# Antibody mutations against the Celeribacter antibiotic biosynthesis monooxygenase

The target is the antibiotic biosynthesis monooxygenase from Celeribacter.

Target sequence: MNIQMIETVIFQLAEGATETDLAARAQDLEAYFLTFPGYLGRALYKREDGNWVDQISWADQATMEACDAGFRDHPAAAPYMALVKPESVIMHRTPPIFAKAADLEAA

Starting antibody Fv, numbered sequentially along each chain: VH: QITLKESGPTLVKPTQTLTLTCTVSGFSVADNHVNWIRQPPGKALEWLGVIWSSGGTRYNAAFMSRLTITKDNSKNQVVLTMNNMDPVDTATYYCARLILNIFVTGMDYWGQGTLVTVSS VL: DIQMTQSPSSLSASVGDRVTITCKASQDGIWFVAWYQQKPGKAPKLLIYDTSNRYTGVPDRFSGSGYGTDFTFTISSLQPEDIATYFCQQDQFYPWTFGQGTKLEIK

The two are predicted to dock like this:
Amino acid sequence: MNIQMIETVIFQLAEGATETDLAARAQDLEAYFLTFPGYLGRALYKREDGNWVDQISWADQATMEACDAGFRDHPAAAPYMALVKPESVIMHRTPPIFAKAADLEAA
Amino acid sequence: QITLKESGPTLVKPTQTLTLTCTVSGFSVADNHVNWIRQPPGKALEWLGVIWSSGGTRYNAAFMSRLTITKDNSKNQVVLTMNNMDPVDTATYYCARLILNIFVTGMDYWGQGTLVTVSS
Amino acid sequence: DIQMTQSPSSLSASVGDRVTITCKASQDGIWFVAWYQQKPGKAPKLLIYDTSNRYTGVPDRFSGSGYGTDFTFTISSLQPEDIATYFCQQDQFYPWTFGQGTKLEIK
Repeated sequence: MNIQMIETVIFQLAEGATETDLAARAQDLEAYFLTFPGYLGRALYKREDGNWVDQISWADQATMEACDAGFRDHPAAAPYMALVKPESVIMHRTPPIFAKAADLEAA
Repeated sequence: QITLKESGPTLVKPTQTLTLTCTVSGFSVADNHVNWIRQPPGKALEWLGVIWSSGGTRYNAAFMSRLTITKDNSKNQVVLTMNNMDPVDTATYYCARLILNIFVTGMDYWGQGTLVTVSS
Repeated sequence: DIQMTQSPSSLSASVGDRVTITCKASQDGIWFVAWYQQKPGKAPKLLIYDTSNRYTGVPDRFSGSGYGTDFTFTISSLQPEDIATYFCQQDQFYPWTFGQGTKLEIK
């Protein structure tokens, strides 16, 4: 499947939230994302400036929107979002002009 | 300027089908989500359903058997169809834009509403 | 379905007063509550989303808080233009549900 949408979410941790909790809640949320055939990949990482980035690759906009529609109803959503400082969130959702994925499991 | 305006009949007889049109200006229904909500006189607002920018829908299960939401992207219109109307369906009907993503949910722009009376 | 029970159903206050409206969910685990203002003869307006975040252009005197089942909406210093009916809404679990509203009047 070709990547037609990149979603990038940049945020700070809420007061009292830890990186260990964030990793665990992100893993819980992975089960939800895997239910979408158009979910192509995800990376959650910390930038050198201390902000966190959750970057998601989608096959198309419709799959990304279907994920949004069911997200808050899923039991993993609220615990994940509780770790995020909501006023810090910056979101970018845009088609890439170039995207390639190597077969990482074959390497 | 973003506006939504509900239009259609103000009086419907029991058992008839209600059709309401939400005409949108200032944003595209091809790229945005639109809800329908109603308010019976003196009662709480009731969420009826949503049509996504993609054309997919989700309905409140209480209305799902008689409710259809469709849209026409070229006319920038969203249409509510509700079959088998009953006097208890008397309400003001609203359409509203939905912002929905992982971190933000809200109905940020609403129409003024249209009162639909269901009576013999 | 999650019932949202709002109190009080009506409220009379003076200009400059602090006003508090509460909303109670019939089930625990609610994180996402929105608050709307509707003036007579006008369309509803979004004031607060995700429990505590002010929507764009909303004055600082409006705030929200809460978790679990108990949610609070506050006007820190009531102004004459704040005469309206106020609604809470949970938008976490389908179907999304509203409180019955609180009518606010000036003494």

Every structure here is computed, and every effect comes from comparing predicted interfaces rather than from measurement.

## Step 1: heavy-chain L100→M

Heavy-chain L100→M, in CDR-H3, is predicted to be harmless but brings no gain. Methionine lies against target D68 and A69 just as leucine does, which suggests that either medium-sized hydrophobic side chain can cover this patch of helix. The starting design remains the template, the best design so far and the one to which each new mutation is applied.

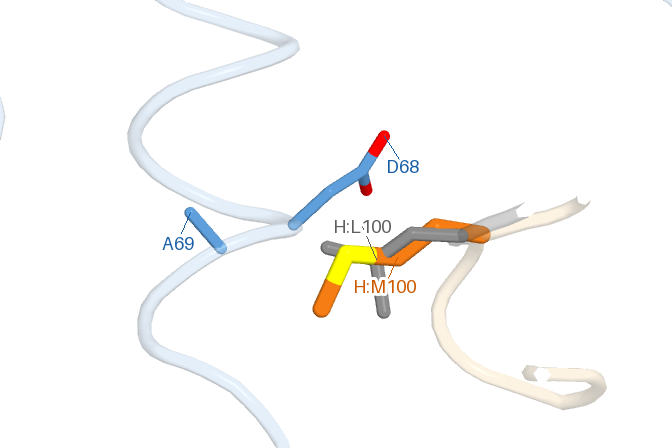
Heavy-chain L100→M beside target D68 and A69, with the old side chain in gray, the new one in orange and target residues in blue. In every panel, a dashed line is a polar contact in that particular model; the text counts only contacts that most of the models share.

## Step 2: heavy-chain F103→Q

With heavy-chain F103→Q in CDR-H3, predicted binding is weaker. The phenylalanine sits among target V9, Y80, M81, V84 and V89 and has a backbone hydrogen bond with target R72. The variant cannot be placed reliably, so its contacts are unknown, but a polar amide is probably a poor match for such hydrophobic surroundings. The template keeps phenylalanine.

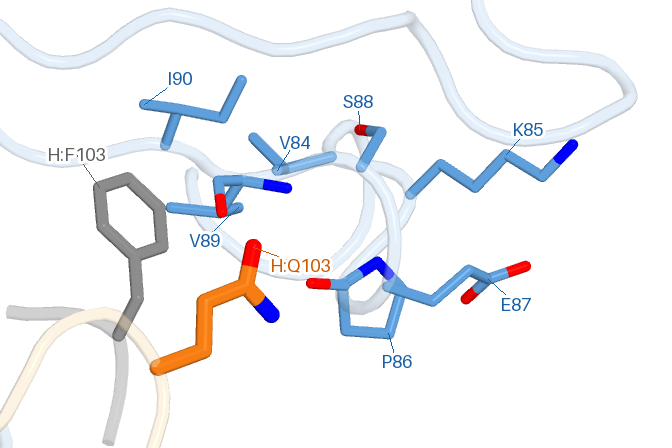
Heavy-chain F103→Q, laid onto the template's pose, with target residues V84 through I90.

## Step 3: heavy-chain I102→W

Heavy-chain I102→W, also in CDR-H3, makes predicted binding stronger. Isoleucine touches only target F71. Tryptophan keeps that contact, reaches target E7, V9, F33, D54, I56, Y80 and M91, and forms a hydrogen bond with target D68.

The indole appears to fill a pocket of mixed character, offering a broad ring to the hydrophobic residues and an NH group to an acidic one. Heavy-chain F103 loses target Y80 and light-chain N53 loses target P86, but the balance is favorable, and this variant becomes the template.

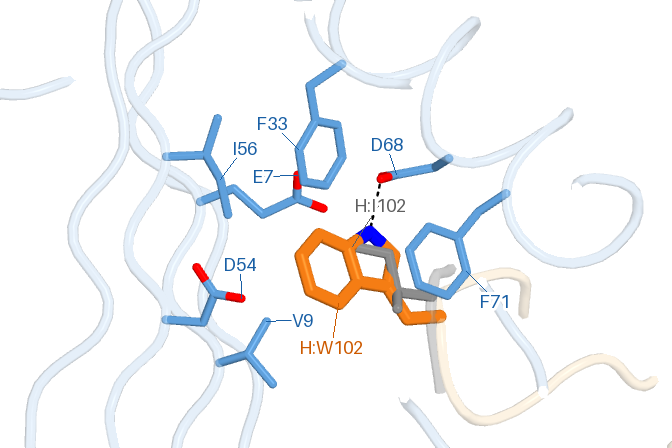
Heavy-chain I102→W among target E7, V9, F33, D54, I56, D68 and F71.

## Step 4: heavy-chain V104→D

Heavy-chain V104→D leaves predicted binding about the same. Both side chains at this CDR-H3 position only graze target R72, so the added negative charge gains no salt bridge. Heavy-chain L100 also loses its contact with target D68, with no evident net cost. The template retains valine.

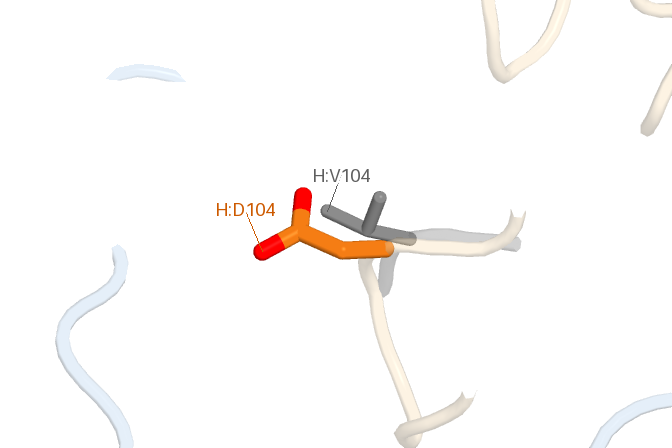
Heavy-chain V104→D, with no target residue near enough to be drawn.

## Step 5: heavy-chain F103→I

Heavy-chain F103→I is predicted to be harmful. In the current template, phenylalanine contacts target V9, M81, V84, V89 and M91, whereas isoleucine misses V84 and M91. Neighboring heavy-chain W102 loses target M91 as well.

Light-chain N53 regains target P86 and light-chain D91 adds a backbone hydrogen bond with target R72, but these do not compensate. Taken with the glutamine result, this suggests that the site needs the reach of a ring as well as hydrophobicity. The mutation is dropped.

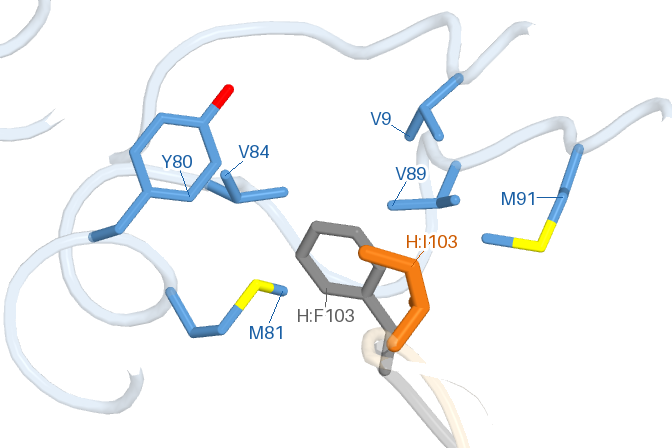
Heavy-chain F103→I with target V9, Y80, M81, V84, V89 and M91.

## Step 6: light-chain F32→Q

Light-chain F32→Q, in CDR-L1, makes predicted binding much weaker. The phenylalanine rests against target R72 and M81, and aromatic rings are good partners for both arginine and methionine. The variant has no dependable pose, so the loss of that flat surface is only a likely explanation. Phenylalanine stays.

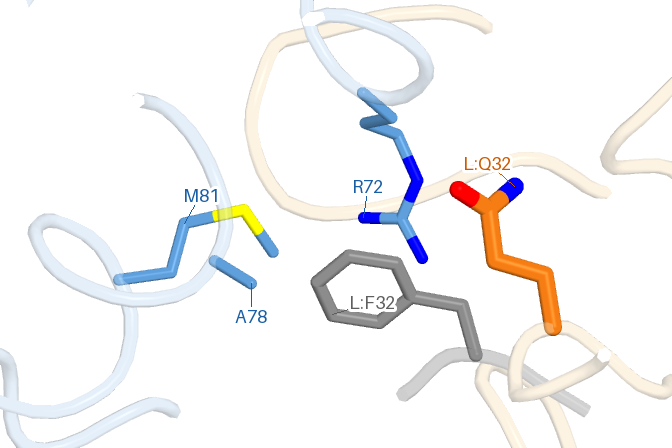
Light-chain F32→Q near target R72, A78 and M81.

## Step 7: light-chain Y94→R

In CDR-L3, light-chain Y94→R is predicted to be very harmful. Tyrosine lies against target A69 and forms a hydrogen bond with its backbone, while the arginine variant's placement is too uncertain to assign contacts. A flexible, charged side chain may be unable to replace a rigid ring that both covers the helix and holds a hydroxyl in position. The template is unchanged.

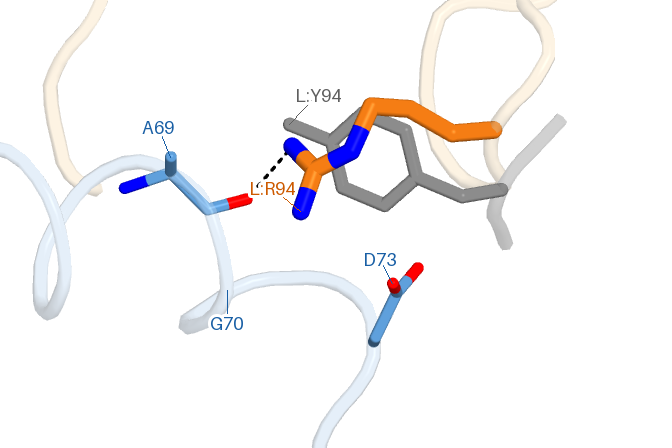
Light-chain Y94→R beside target A69, G70 and D73.

## Step 8: heavy-chain W102→Y

After heavy-chain W102→Y, predicted binding is weaker. Tyrosine retains target E7, V9, F71 and M91, adds target C67 and forms a hydrogen bond with E7. It gives up target F33, D54, I56 and Y80 and the hydrogen bond to target D68, while heavy-chain L100 loses a backbone hydrogen bond with target R93. The smaller ring seems to fill too little of the pocket, and tryptophan is kept.

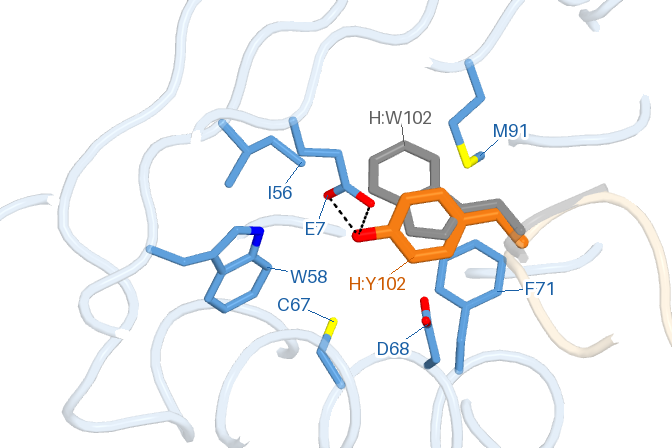
Heavy-chain W102→Y among target E7, I56, W58, C67, D68, F71 and M91.

## Step 9: heavy-chain S54→Y

Heavy-chain S54→Y, in CDR-H2, gives much weaker predicted binding. Serine sits against target A62 and makes side-chain and backbone hydrogen bonds with target E65. No trustworthy pose emerges for the tyrosine variant. One plausible reading is that the loop runs too close to the target helix to accommodate a large ring. The mutation is not carried forward.

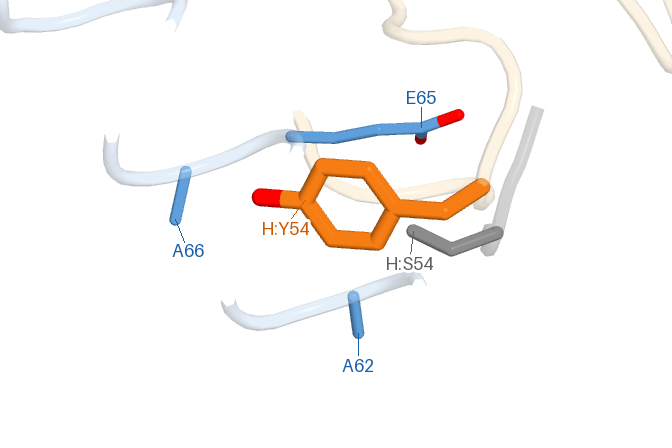
Heavy-chain S54→Y next to target A62, E65 and A66.

## Step 10: light-chain F32→Y

Light-chain F32→Y is predicted to be harmless, leaving the design about level with the template. Tyrosine still rests on target R72, though it no longer touches target M81. Set beside the glutamine result, this suggests that a ring against the arginine matters more than the methionine contact. With nothing gained, the template keeps phenylalanine.

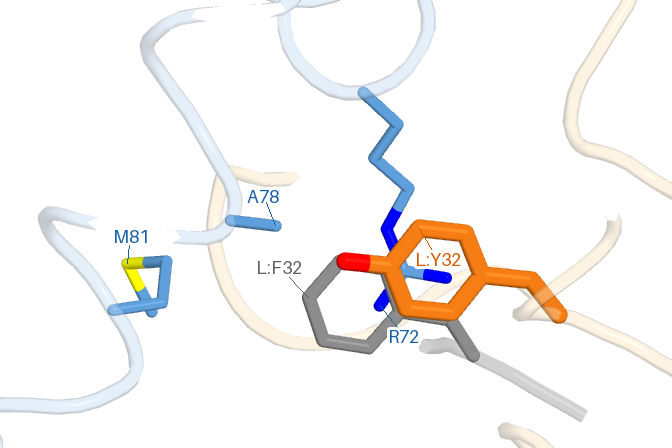
Light-chain F32→Y near target R72, A78 and M81.

## Step 11: heavy-chain S54→A

Heavy-chain S54→A is predicted to be helpful. Alanine preserves the contact with target A62 and the backbone hydrogen bond with target E65, and it also touches target Q61. The serine's side-chain hydrogen bond to E65 disappears, as does the backbone hydrogen bond between heavy-chain L100 and target R93.

A hydroxyl must shed water to bond across an interface, so a snug methyl group may be worth more here. A tight space would also fit the tyrosine result. The alanine variant becomes the template.

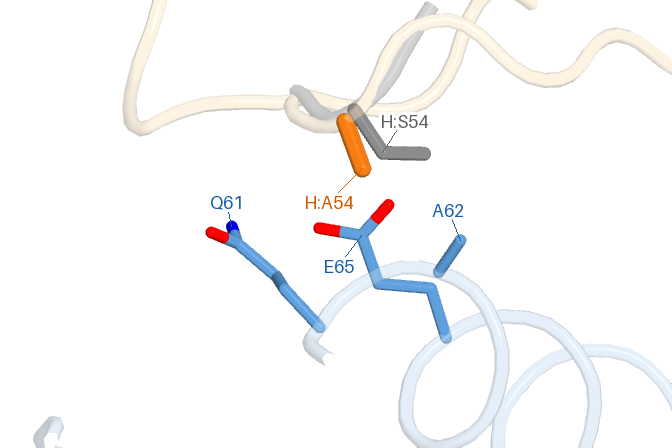
Heavy-chain S54→A next to target Q61, A62 and E65.

## Step 12: heavy-chain V104→G

With heavy-chain V104→G, predicted binding is much weaker. The contacts do not explain this, since both residues are only marginally in touch with target R72. Because aspartate is tolerated here, glycine's extra backbone freedom may be the problem, loosening the loop that presents heavy-chain W102 and F103. Valine stays in the template.

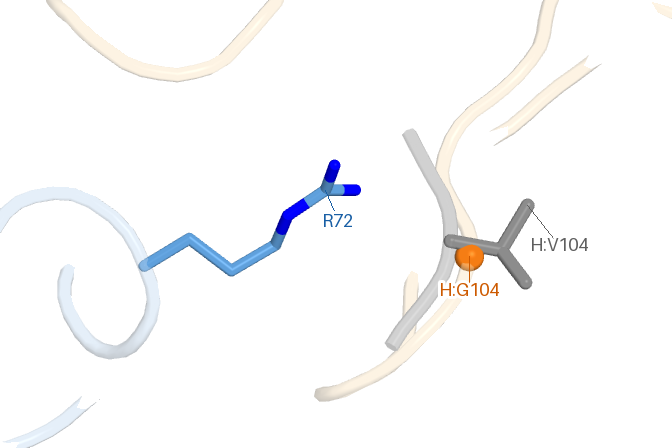
Heavy-chain V104→G with target R72.

## Step 13: heavy-chain W102→I

Heavy-chain W102→I, which restores the starting residue, is predicted to be very harmful. In this template, tryptophan contacts target E7, V9, F33, D54, I56, F71, Y80 and M91 and has a backbone hydrogen bond with target R72. Isoleucine holds only F71. Heavy-chain L100 picks up target A69 and light-chain N53 picks up target P86, apparently small returns for vacating the pocket. The result agrees in direction with step 3, and tryptophan remains.

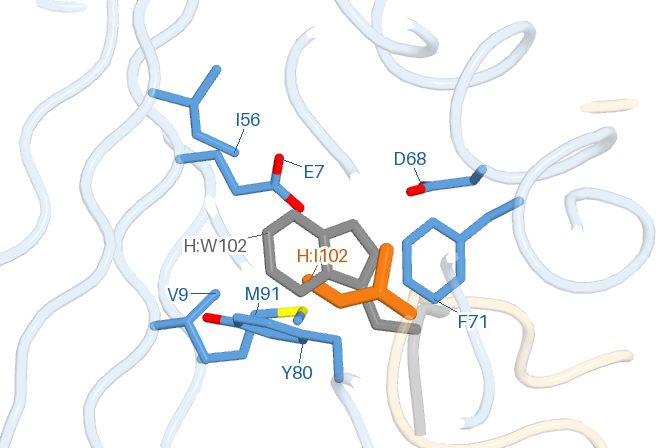
Heavy-chain W102→I among target E7, V9, I56, D68, F71, Y80 and M91.

## Step 14: heavy-chain W102→M

Heavy-chain W102→M makes predicted binding weaker. Of tryptophan's partners, methionine reaches only target F33 and F71. New contacts from heavy-chain F103 to target Y80 and from light-chain N53 to target P86 do not close the gap. A slender hydrophobic chain can enter the pocket but probably lacks the breadth to fill it, and the template stands.

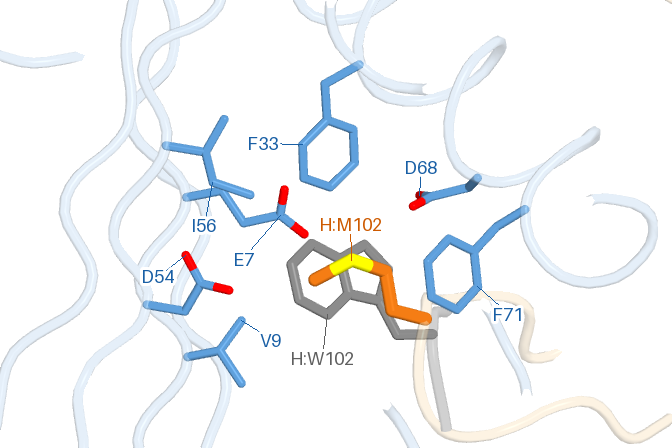
Heavy-chain W102→M with target E7, V9, F33, D54, I56, D68 and F71.

## Step 15: heavy-chain W102→R

Heavy-chain W102→R is predicted to be harmful. Arginine forms salt bridges with target E7 and D54 and touches target F33 and F71, but lacks tryptophan's contacts with target V9, I56, Y80 and M91. Heavy-chain F103 trades target M81 for Y80, while heavy-chain L100 gains target A69 and light-chain N53 gains target P86.

Pairing with the pocket's acids seems not to repay the lost hydrophobic packing and the cost of burying a charge. The template keeps tryptophan.

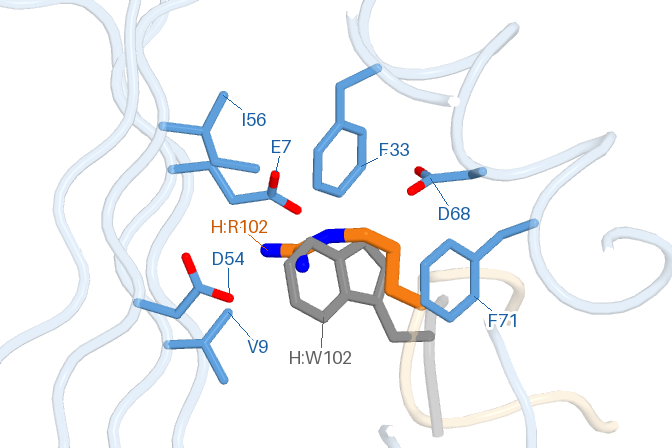
Heavy-chain W102→R among target E7, V9, F33, D54, I56, D68 and F71.

## Step 16: heavy-chain W52→L

With heavy-chain W52→L in CDR-H2, predicted binding is stronger. Tryptophan lies against target E65 and A69, while leucine touches only E65. Elsewhere, heavy-chain L100 exchanges target D68 for A69, and heavy-chain W102 loses target E7. Light-chain Q92 gains a contact with target R72 and a backbone-to-backbone hydrogen bond with target D73.

The benefit may therefore be indirect, with a smaller side chain letting both antibody chains settle more favorably along the helix. This variant becomes the template.

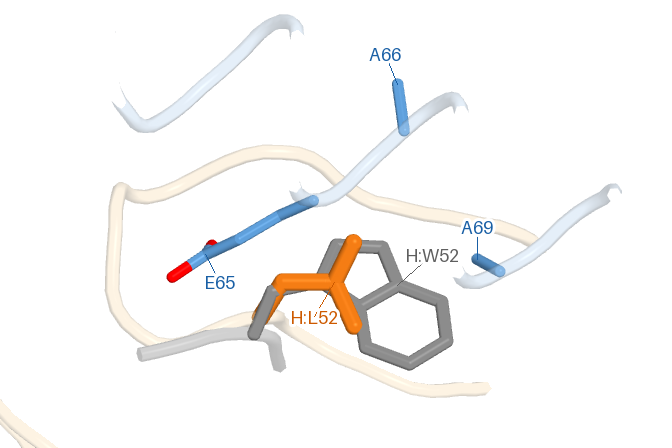
Heavy-chain W52→L beside target E65, A66 and A69.

## Step 17: heavy-chain L52→I

Heavy-chain L52→I gives weaker predicted binding. Both isomers touch target E65, but with isoleucine, heavy-chain S53 loses its backbone hydrogen bond with that residue. Heavy-chain A54 also loses target Q61, and light-chain Q92 loses target R72. Branching closer to the backbone may disturb how CDR-H2 sits, with effects that reach the light chain. Leucine is retained.

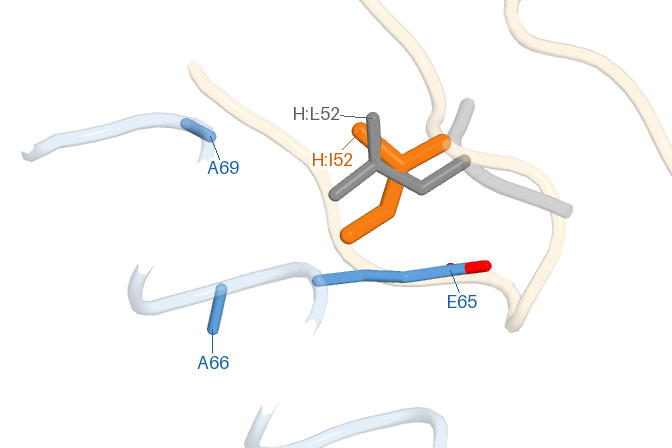
Heavy-chain L52→I beside target E65, A66 and A69.

## Heavy-chain W52→L + S54→A + I102→W

The best design is the template from step 16, carrying heavy-chain W52→L + S54→A + I102→W and the original light chain. Its predicted binding is much stronger than that of the starting design, and its interface is modelled with confidence.

Final sequence: VH: QITLKESGPTLVKPTQTLTLTCTVSGFSVADNHVNWIRQPPGKALEWLGVILSAGGTRYNAAFMSRLTITKDNSKNQVVLTMNNMDPVDTATYYCARLILNWFVTGMDYWGQGTLVTVSS VL: DIQMTQSPSSLSASVGDRVTITCKASQDGIWFVAWYQQKPGKAPKLLIYDTSNRYTGVPDRFSGSGYGTDFTFTISSLQPEDIATYFCQQDQFYPWTFGQGTKLEIK

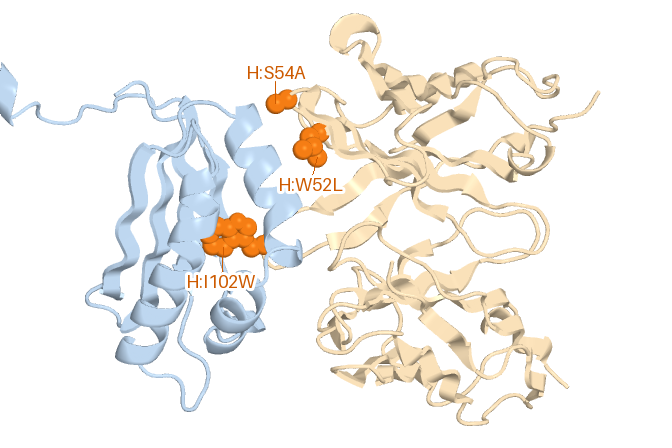
The whole final complex, with the target in pale blue, the antibody in pale orange and the side chains that differ from the start as orange spheres.

## What the predictions favor against this target

The predictions favor large aromatic side chains in CDR-H3. Tryptophan at heavy-chain 102 occupies the pocket around target V9, F33, I56, F71 and M91 and forms a hydrogen bond with target D68. Isoleucine, methionine, tyrosine and arginine all fall short, even when they add polar bonds. Heavy-chain 103 favors phenylalanine over isoleucine or glutamine for the adjoining patch around target M81, V84 and V89. Heavy-chain 100 accepts leucine or methionine, and heavy-chain 104 accepts valine or aspartate, but glycine at 104 is best avoided.

Along the target helix from Q61 to A69, the predictions favor less bulk in CDR-H2. Leucine is preferred to tryptophan or isoleucine at heavy-chain 52. Alanine is preferred to serine at heavy-chain 54, where tyrosine is strongly disfavored.

On the light chain, they favor phenylalanine or tyrosine at position 32, against target R72, and tyrosine at position 94, against target A69. Glutamine at the former and arginine at the latter are each predicted to be very harmful. In the final model, target R72 also forms salt bridges with light-chain D50 and D91 and a hydrogen bond with heavy-chain T105, an arrangement that looks worth preserving although no step tests it directly.